The target was small ribosomal subunit protein bS18 from Desulfomicrobiaceae.

Target sequence: MSQPKRKFTPRKKFCRFCDNPELPLNYKNPDVLADFITERGKIIASRVTGTCAKHQRALTREIKRARQMALLYYTATHSTDVLKKSKI

Starting nanobody, numbered sequentially along the chain: QVQLVESGGGLVQAGGSLRLSCAASGRTSGIMRLGWFRQAPGKEREFVAAISWISGRTYYADSVKGRFTISRDNAKNTVYLQMNSLKPEDTAVYYCAADPNGTSSRNFYTNMNYWGQGTQVTVSS

Modelled complex:
């Protein structure tokens, strides 16, 4: 079973948060944060996402906060659903 | 600009299977999520399934969970919806949609910026 090659896009001008300042980059909005976490629950590297260094640091901080608030899972045992909601 | 083209719709008997394809073209490097929505006559468009382009995480509406499987082929910029155990209530126009911005909203419908033309799926009893 082969894994498809990852497209290399090293350009910082494609940072989604720079281009879209309205995106909620905070722990209270875990749906956005979840797209930057692998199915195993690990934070995806900035070279893959195109996130600039400033926003990558903020993203990491908000993901850590969301984990502490039980809004995101840490582990890959639930790889298809990393969102851990307040049972709403 | 992102362009989305659906294919694979058609007529099928209840209990049958279909596989829908959605090919994305244009400026696809910014896509966050792709998904499938459907609209039956006289009803509002509803979410069916989505996949995160980056993480590969999948999302399903409760009504299709266990019967439908969404997948992607990054080399072809294509998303697939495998529909098994089809029921007459699955009859609808199925739309592919893309969300280049990604949002925290649980209502995926309001966050999709690009839409395909739709493909008809008809499930007869």
């Amino acid at each position: 079973m082969s894994q498809p090659k990852r497209k290399f896009t090293p350009r910082k001008k494609f940072c989604r948060f720079c281009d879209n300042p309205e995106l909620p980059l905070n722990y209270k909005n875990p749906d956005v944060l979840a797209d930057f976490i692998t199915e195993r629950g690990k934070i995806i590297a900035s070279r893959v996402t195109g996130t600039c260094a400033k926003h990558q640091r903020a993203l990491t901080r908000e993901i850590k906060r969301a984990r502490q608030m039980a809004l995101l899972y840490y582990t890959a045992t639930h790889s298809t659903d990393v969102l851990k909601k307040s049972k709403i | 600009q992102v362009q989305l083209v659906e294919s694979g719709g058609g007529l099928v008997q209840a209990g049958g299977s279909l596989r829908l394809s959605c090919a994305a073209s244009g400026r696809t490097s910014g896509i966050m999520r792709l998904g499938w929505f459907r609209q039956a006559p006289g009803k509002e468009r509803e979410f069916v399934a989505a996949i995160s382009w980056i993480s590969g995480r999948t999302y399903y509406a409760d009504s299709v969970k266990g019967r439908f499987t969404i997948s992607r082929d990054n080399a072809k910029n294509t998303v697939y919806l495998q529909m098994n155990s089809l029921k007459p209530e699955d009859t609808a126009v199925y739309y592919c949609a893309a969300d280049p911005n990604g949002t925290s909203s649980r209502n995926f419908y309001t966050n999709m910026n690009y839409w395909g033309q739709g493909t008809q799926v008809t499930v007869s009893s």

All structures and effects on binding described here were computed, and none has been tested experimentally.

The first step made the swap R57G in CDR2 of the starting nanobody, which had no reliable placement on the target and so no assignable contacts. Predicted binding went down against the start. Gly57 could not be placed either, leaving the loss unexplained.

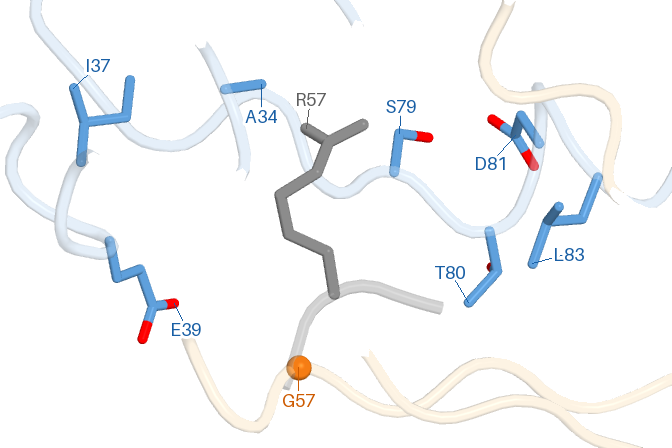
R57G near target Ala34, Ile37, Glu39 and Ser79, with the old side chain gray, the new one orange and target residues blue. Dashes in these pictures mark polar contacts in a single prediction; some don't hold up in repeat predictions, and the text doesn't count them.

The next step combined G30E and I31R in CDR1 with S52K in CDR2, all at positions without known partners. The prediction classed this mutant as affinity-reducing. It had no dependable binding mode, and none of the added charges could be blamed alone.

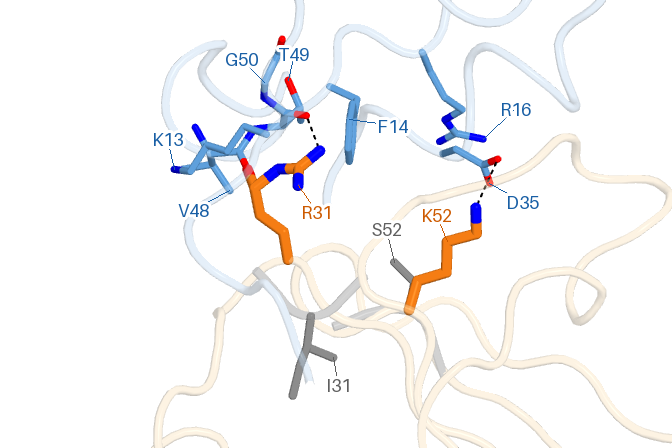
I31R and S52K near target Phe14, Arg16 and Asp35, with the old binder laid onto the new pose.

P100V replaced a CDR3 proline that had no defined contacts. With this swap, the target was expected to find the nanobody an essentially unchanged partner. Its placement remained uncertain, and the start stayed the current lead.

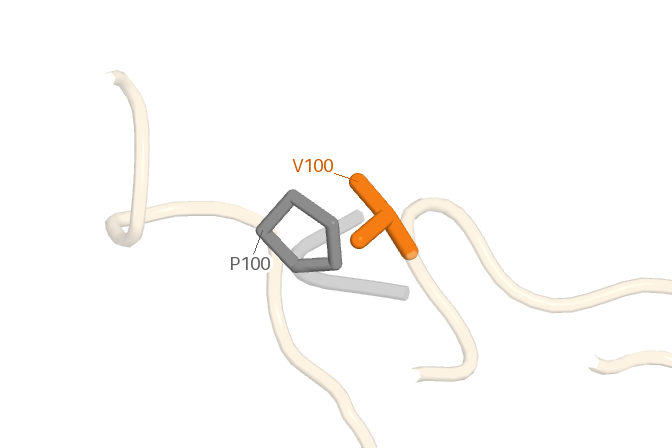
P100V, with no target residue close enough to be drawn.

S29N, Y59W and T103N changed a residue in each CDR, again without established contacts. Predicted affinity stayed about the same. The variant found no convincing fit, and the swaps were dropped.

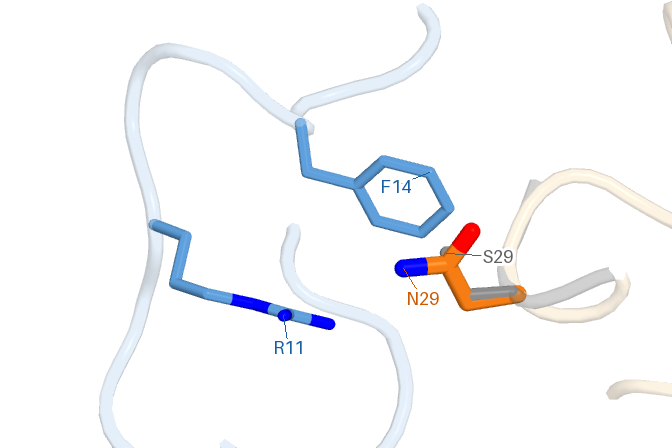
S29N near target Arg11 and Phe14.

S55D put an acid in place of the unplaced CDR2 Ser55. Predicted binding was roughly flat against the current lead. Asp55 rested against target Ile44, but a carboxylate probably gains little from a hydrocarbon neighbor, and the swap was not kept.

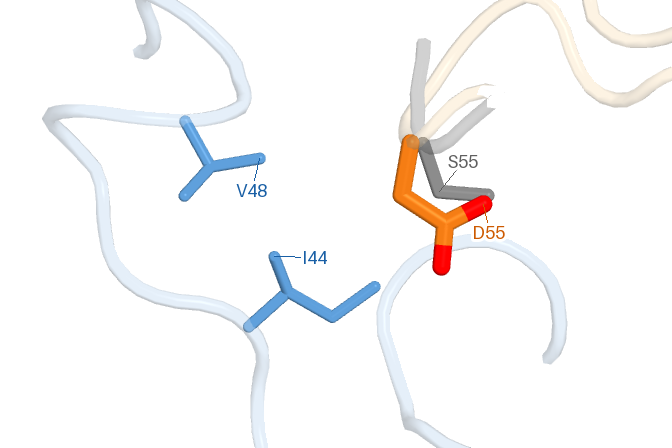
S55D near target Ile44 and Val48, with the old binder laid onto the new pose.

S55D was then combined with R33M in CDR1 and S105V in CDR3, where the original residues likewise had no known partners. This mutant was computed to be affinity-reducing. Its modeled position was too uncertain to show why.

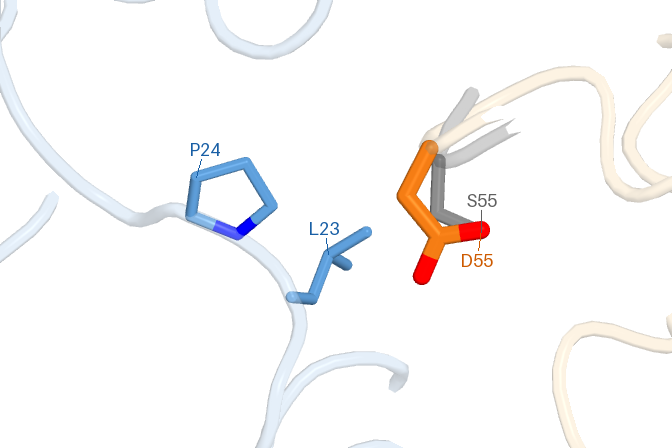
S55D near target Leu23 and Pro24, with the old binder laid onto the new pose.

S29Y and G30L in CDR1, with S55N in CDR2, enlarged three small residues that lacked defined contacts. The target was predicted to find this variant a far tighter partner, and it became the current lead. Tyr29 lay against target Phe14, Arg16 and Asp19, with a backbone hydrogen bond to Arg16 and a hydrogen bond to Asp19. Leu30 leaned on target Arg16. Asn55 touched target Asp35 and hydrogen-bonded to the backbone of Ala34, Asp35 and Ile37. The larger CDR1 side chains plausibly covered the arginine's long stem while the amide satisfied exposed backbone, but no swap could take sole credit.

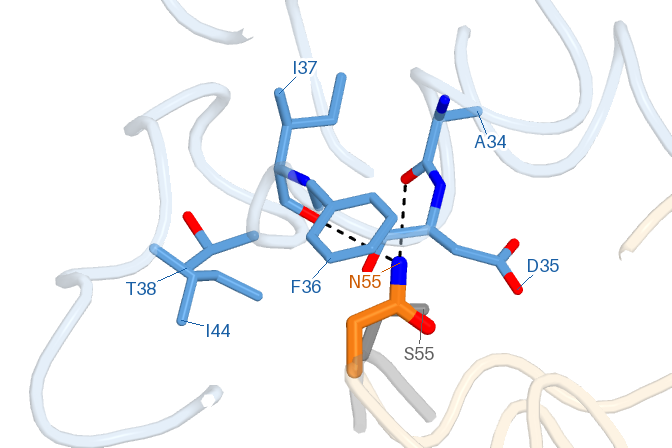
S55N among target Ala34, Asp35, Phe36 and Ile37.

The following step made Y29N, R33Y and N107A. Tyr29 had covered the patch around target Arg16, Arg33 had formed a salt bridge with target Asp35 and a hydrogen bond to the Asp31 backbone, and Asn107 had no lasting contact. Predicted affinity fell sharply. The nanobody no longer docked reliably, perhaps through losing the ring, the charge pair or both.

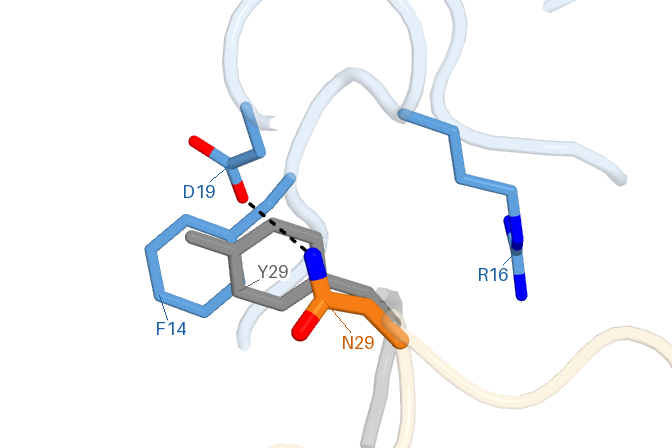
Y29N beside target Phe14, Arg16 and Asp19.

I31Q, R33W and R106Q came next. Ile31 had made a backbone hydrogen bond to target Arg16, Arg33 had engaged target Asp31 and Asp35, and Arg106 had touched target Ser86. Predicted binding was far down against the current lead, with no trustworthy placement. Removal of Arg33 was shared with the previous step, suggesting that its salt bridge mattered, though it was never changed alone.

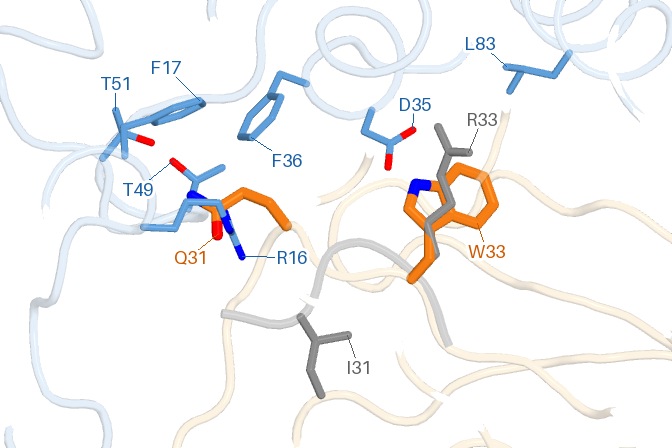
I31Q and R33W near target Arg16, Asp35 and Phe36, with the variant laid onto the earlier design's pose.

L30V shortened the side chain that leaned on target Arg16. The prediction classed it as affinity-reducing. Val30 only grazed target Asp19 and Asn20, and the hydrogen bonds from binder Tyr29 to target Asp19 and from binder Ile31 to target Arg16 disappeared. The shorter, beta-branched residue apparently seated CDR1 less well.

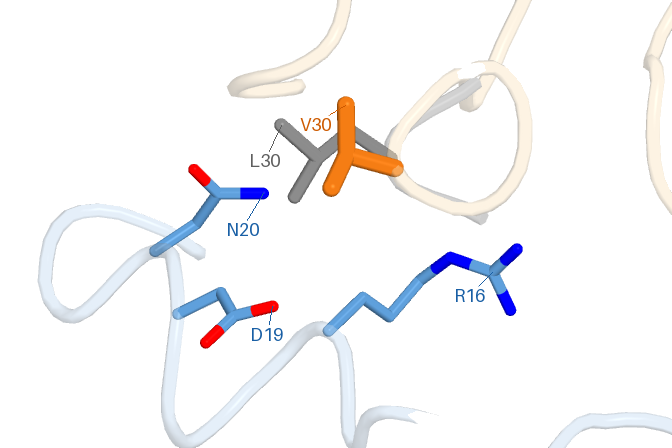
L30V near target Arg16, Asp19 and Asn20.

L30Q exchanged the same leucine on target Arg16 for a polar residue. The target was expected to find this a looser partner. Gln30 made a backbone hydrogen bond to target Arg16 and both touched and hydrogen-bonded to Asp19. However, binder Tyr29 lost its hold on Asp19, and binder Ser52 its bond to target Asp35. Glutamine may have competed with the tyrosine for the same acid, so Leu30 stayed.

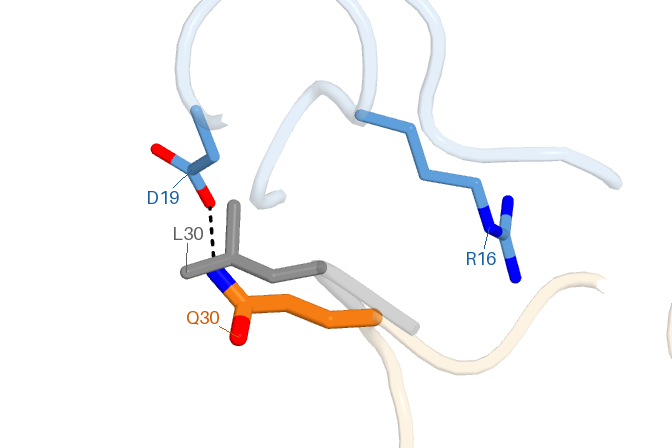
L30Q beside target Arg16 and Asp19.

N101I replaced a CDR3 amide that hydrogen-bonded to target Asn20. Predicted affinity went down. Ile101 found no stable contact, and the nanobody shifted, losing the backbone bond from its Pro100 to Asn20. A new bond from binder Arg57 to the target Thr38 backbone did not appear to compensate. Isoleucine's side chain cannot hydrogen-bond, which likely loosened CDR3.

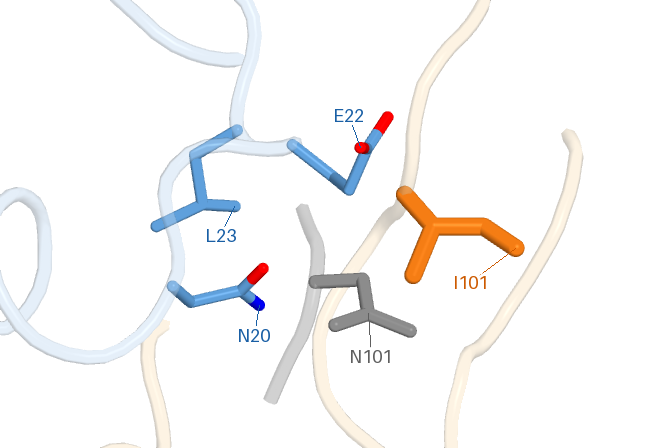
N101I near target Asn20, Glu22 and Leu23.

Another step combined I54S, R57H and S105N. Ile54 had sat against target Arg16, Asp35 and Phe36, Arg57 had touched target Ser79, and Ser105 had contacted and hydrogen-bonded to target Asp31. Predicted binding dropped far below that of the current lead, and no clear binding mode survived. Losing the nonpolar bulk of Ile54 was a plausible cause, inseparable from the other swaps.

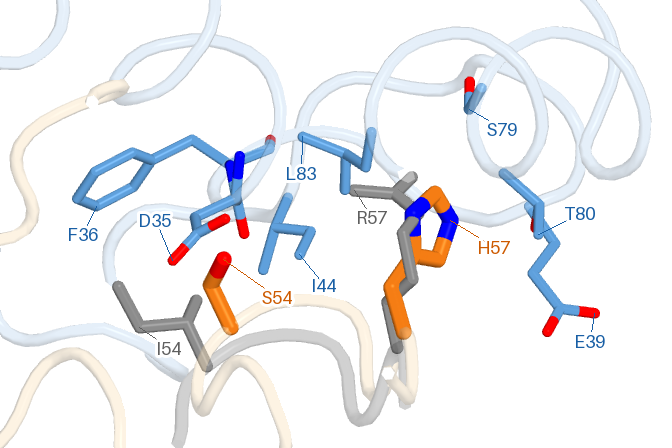
I54S and R57H near target Asp35, Phe36, Ile44 and Ser79, with the variant laid onto the earlier design's pose.

S52A removed a CDR2 hydroxyl that hydrogen-bonded to target Asp35. The mutant was computed to be affinity-enhancing and became the current lead. Ala52 only brushed Asp35, and binder Ile54 also lost contact with that residue, so the contacts did not explain the gain. Possibly the hydroxyl's bond had not repaid the cost of shedding water.

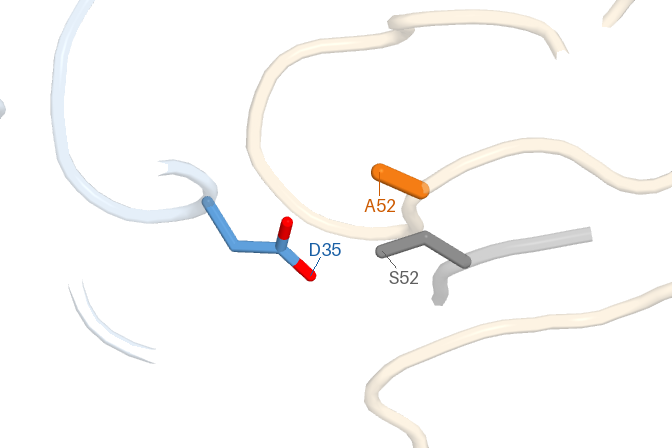
S52A beside target Asp35.

P100V was tried again, now with Pro100 making a backbone hydrogen bond to target Asn20. The target was predicted to find the variant a tighter partner, and it became the current lead. Val100 kept the same bond and added no contact. Releasing proline's constraint may have eased the fit of CDR3, a benefit that could have gone unseen earlier, when the nanobody had no settled site.

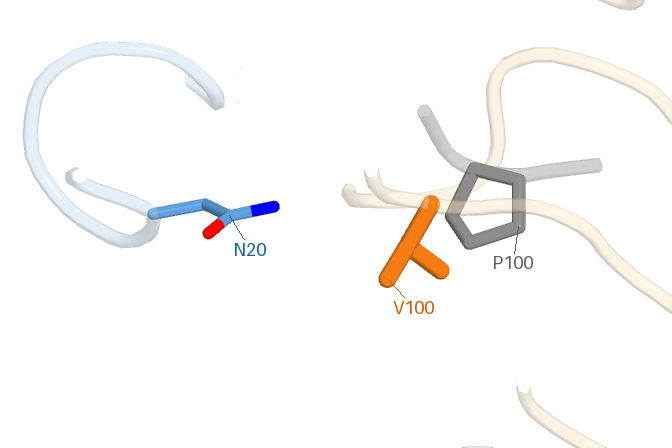
P100V beside target Asn20.

Y29V replaced the tyrosine that lay across target Phe14, Arg16 and Asp19 and hydrogen-bonded to the latter two. Predicted affinity fell steeply, and the swap was discarded. Val29 retained only the backbone bond to Arg16, while binder Met32 came off target Arg16 and binder Ile54 off target Ile44. Binder Arg33 gained a bond to the target Asp31 backbone and binder Tyr59 reached target Leu83, apparently to little avail. As Y29N had suggested, this position seemed to need the reach of the ring and its hydroxyl.

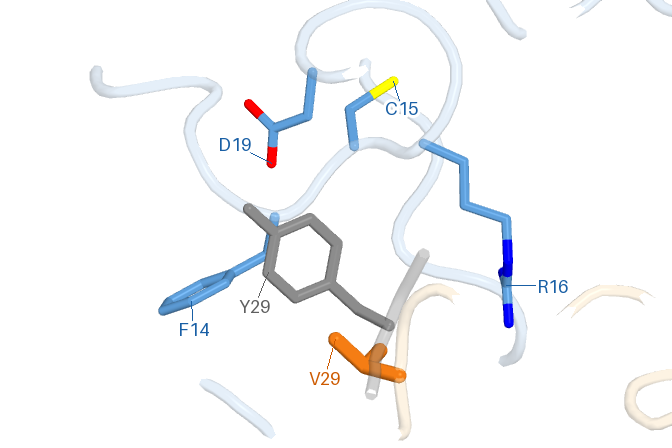
Y29V near target Phe14, Cys15, Arg16 and Asp19.

The best design overall carried S29Y, G30L, S52A, S55N and P100V. Its interface was confidently modeled, and it was predicted to bind far better than the start.

Final sequence: QVQLVESGGGLVQAGGSLRLSCAASGRTYLIMRLGWFRQAPGKEREFVAAIAWINGRTYYADSVKGRFTISRDNAKNTVYLQMNSLKPEDTAVYYCAADVNGTSSRNFYTNMNYWGQGTQVTVSS

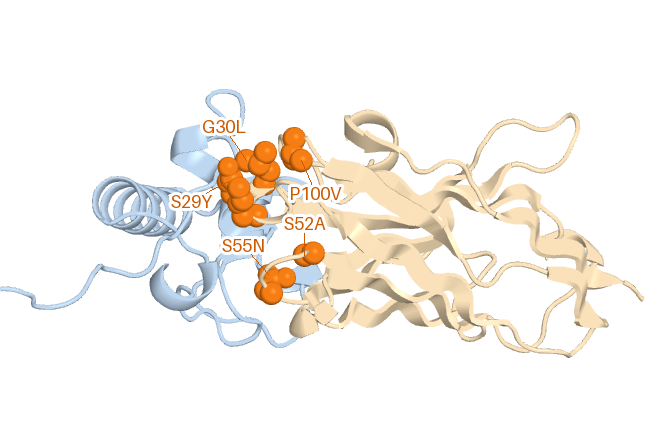
The final complex, with the target pale blue, the binder pale orange and side chains that differ from the start as orange spheres.

The predictions favored a CDR1 built around target Phe14, Arg16 and Asp19. Binder Tyr29 supplied an aromatic ring with a polar tip, and Leu30 a nonpolar side chain long enough to reach Arg16. In support, binder Arg27 formed a salt bridge with Asp19, Ile31 made a backbone bond to Arg16, and Met32 nestled among target Arg16, Leu23, Asp35 and Phe36.

Around target Asp35, the favored binder offered a positive charge at Arg33, a small nonpolar Ala52 and an amide at Asn55 to bond with the target backbone. Its hydrophobic Ile54 met target Arg16, Phe36 and Ile44, and its Arg57 bonded to the target Ala34 backbone. Of these choices, only alanine was tested alone in the docked nanobody. In CDR3, the Val100 backbone and the polar Asn101 held target Asn20, while Ser104 bonded to target Asp31.

The predictions argued against valine at binder position 29, valine or glutamine at 30 and isoleucine at 101. Less directly, they also argued against giving up the charge of Arg33 or the bulk of Ile54.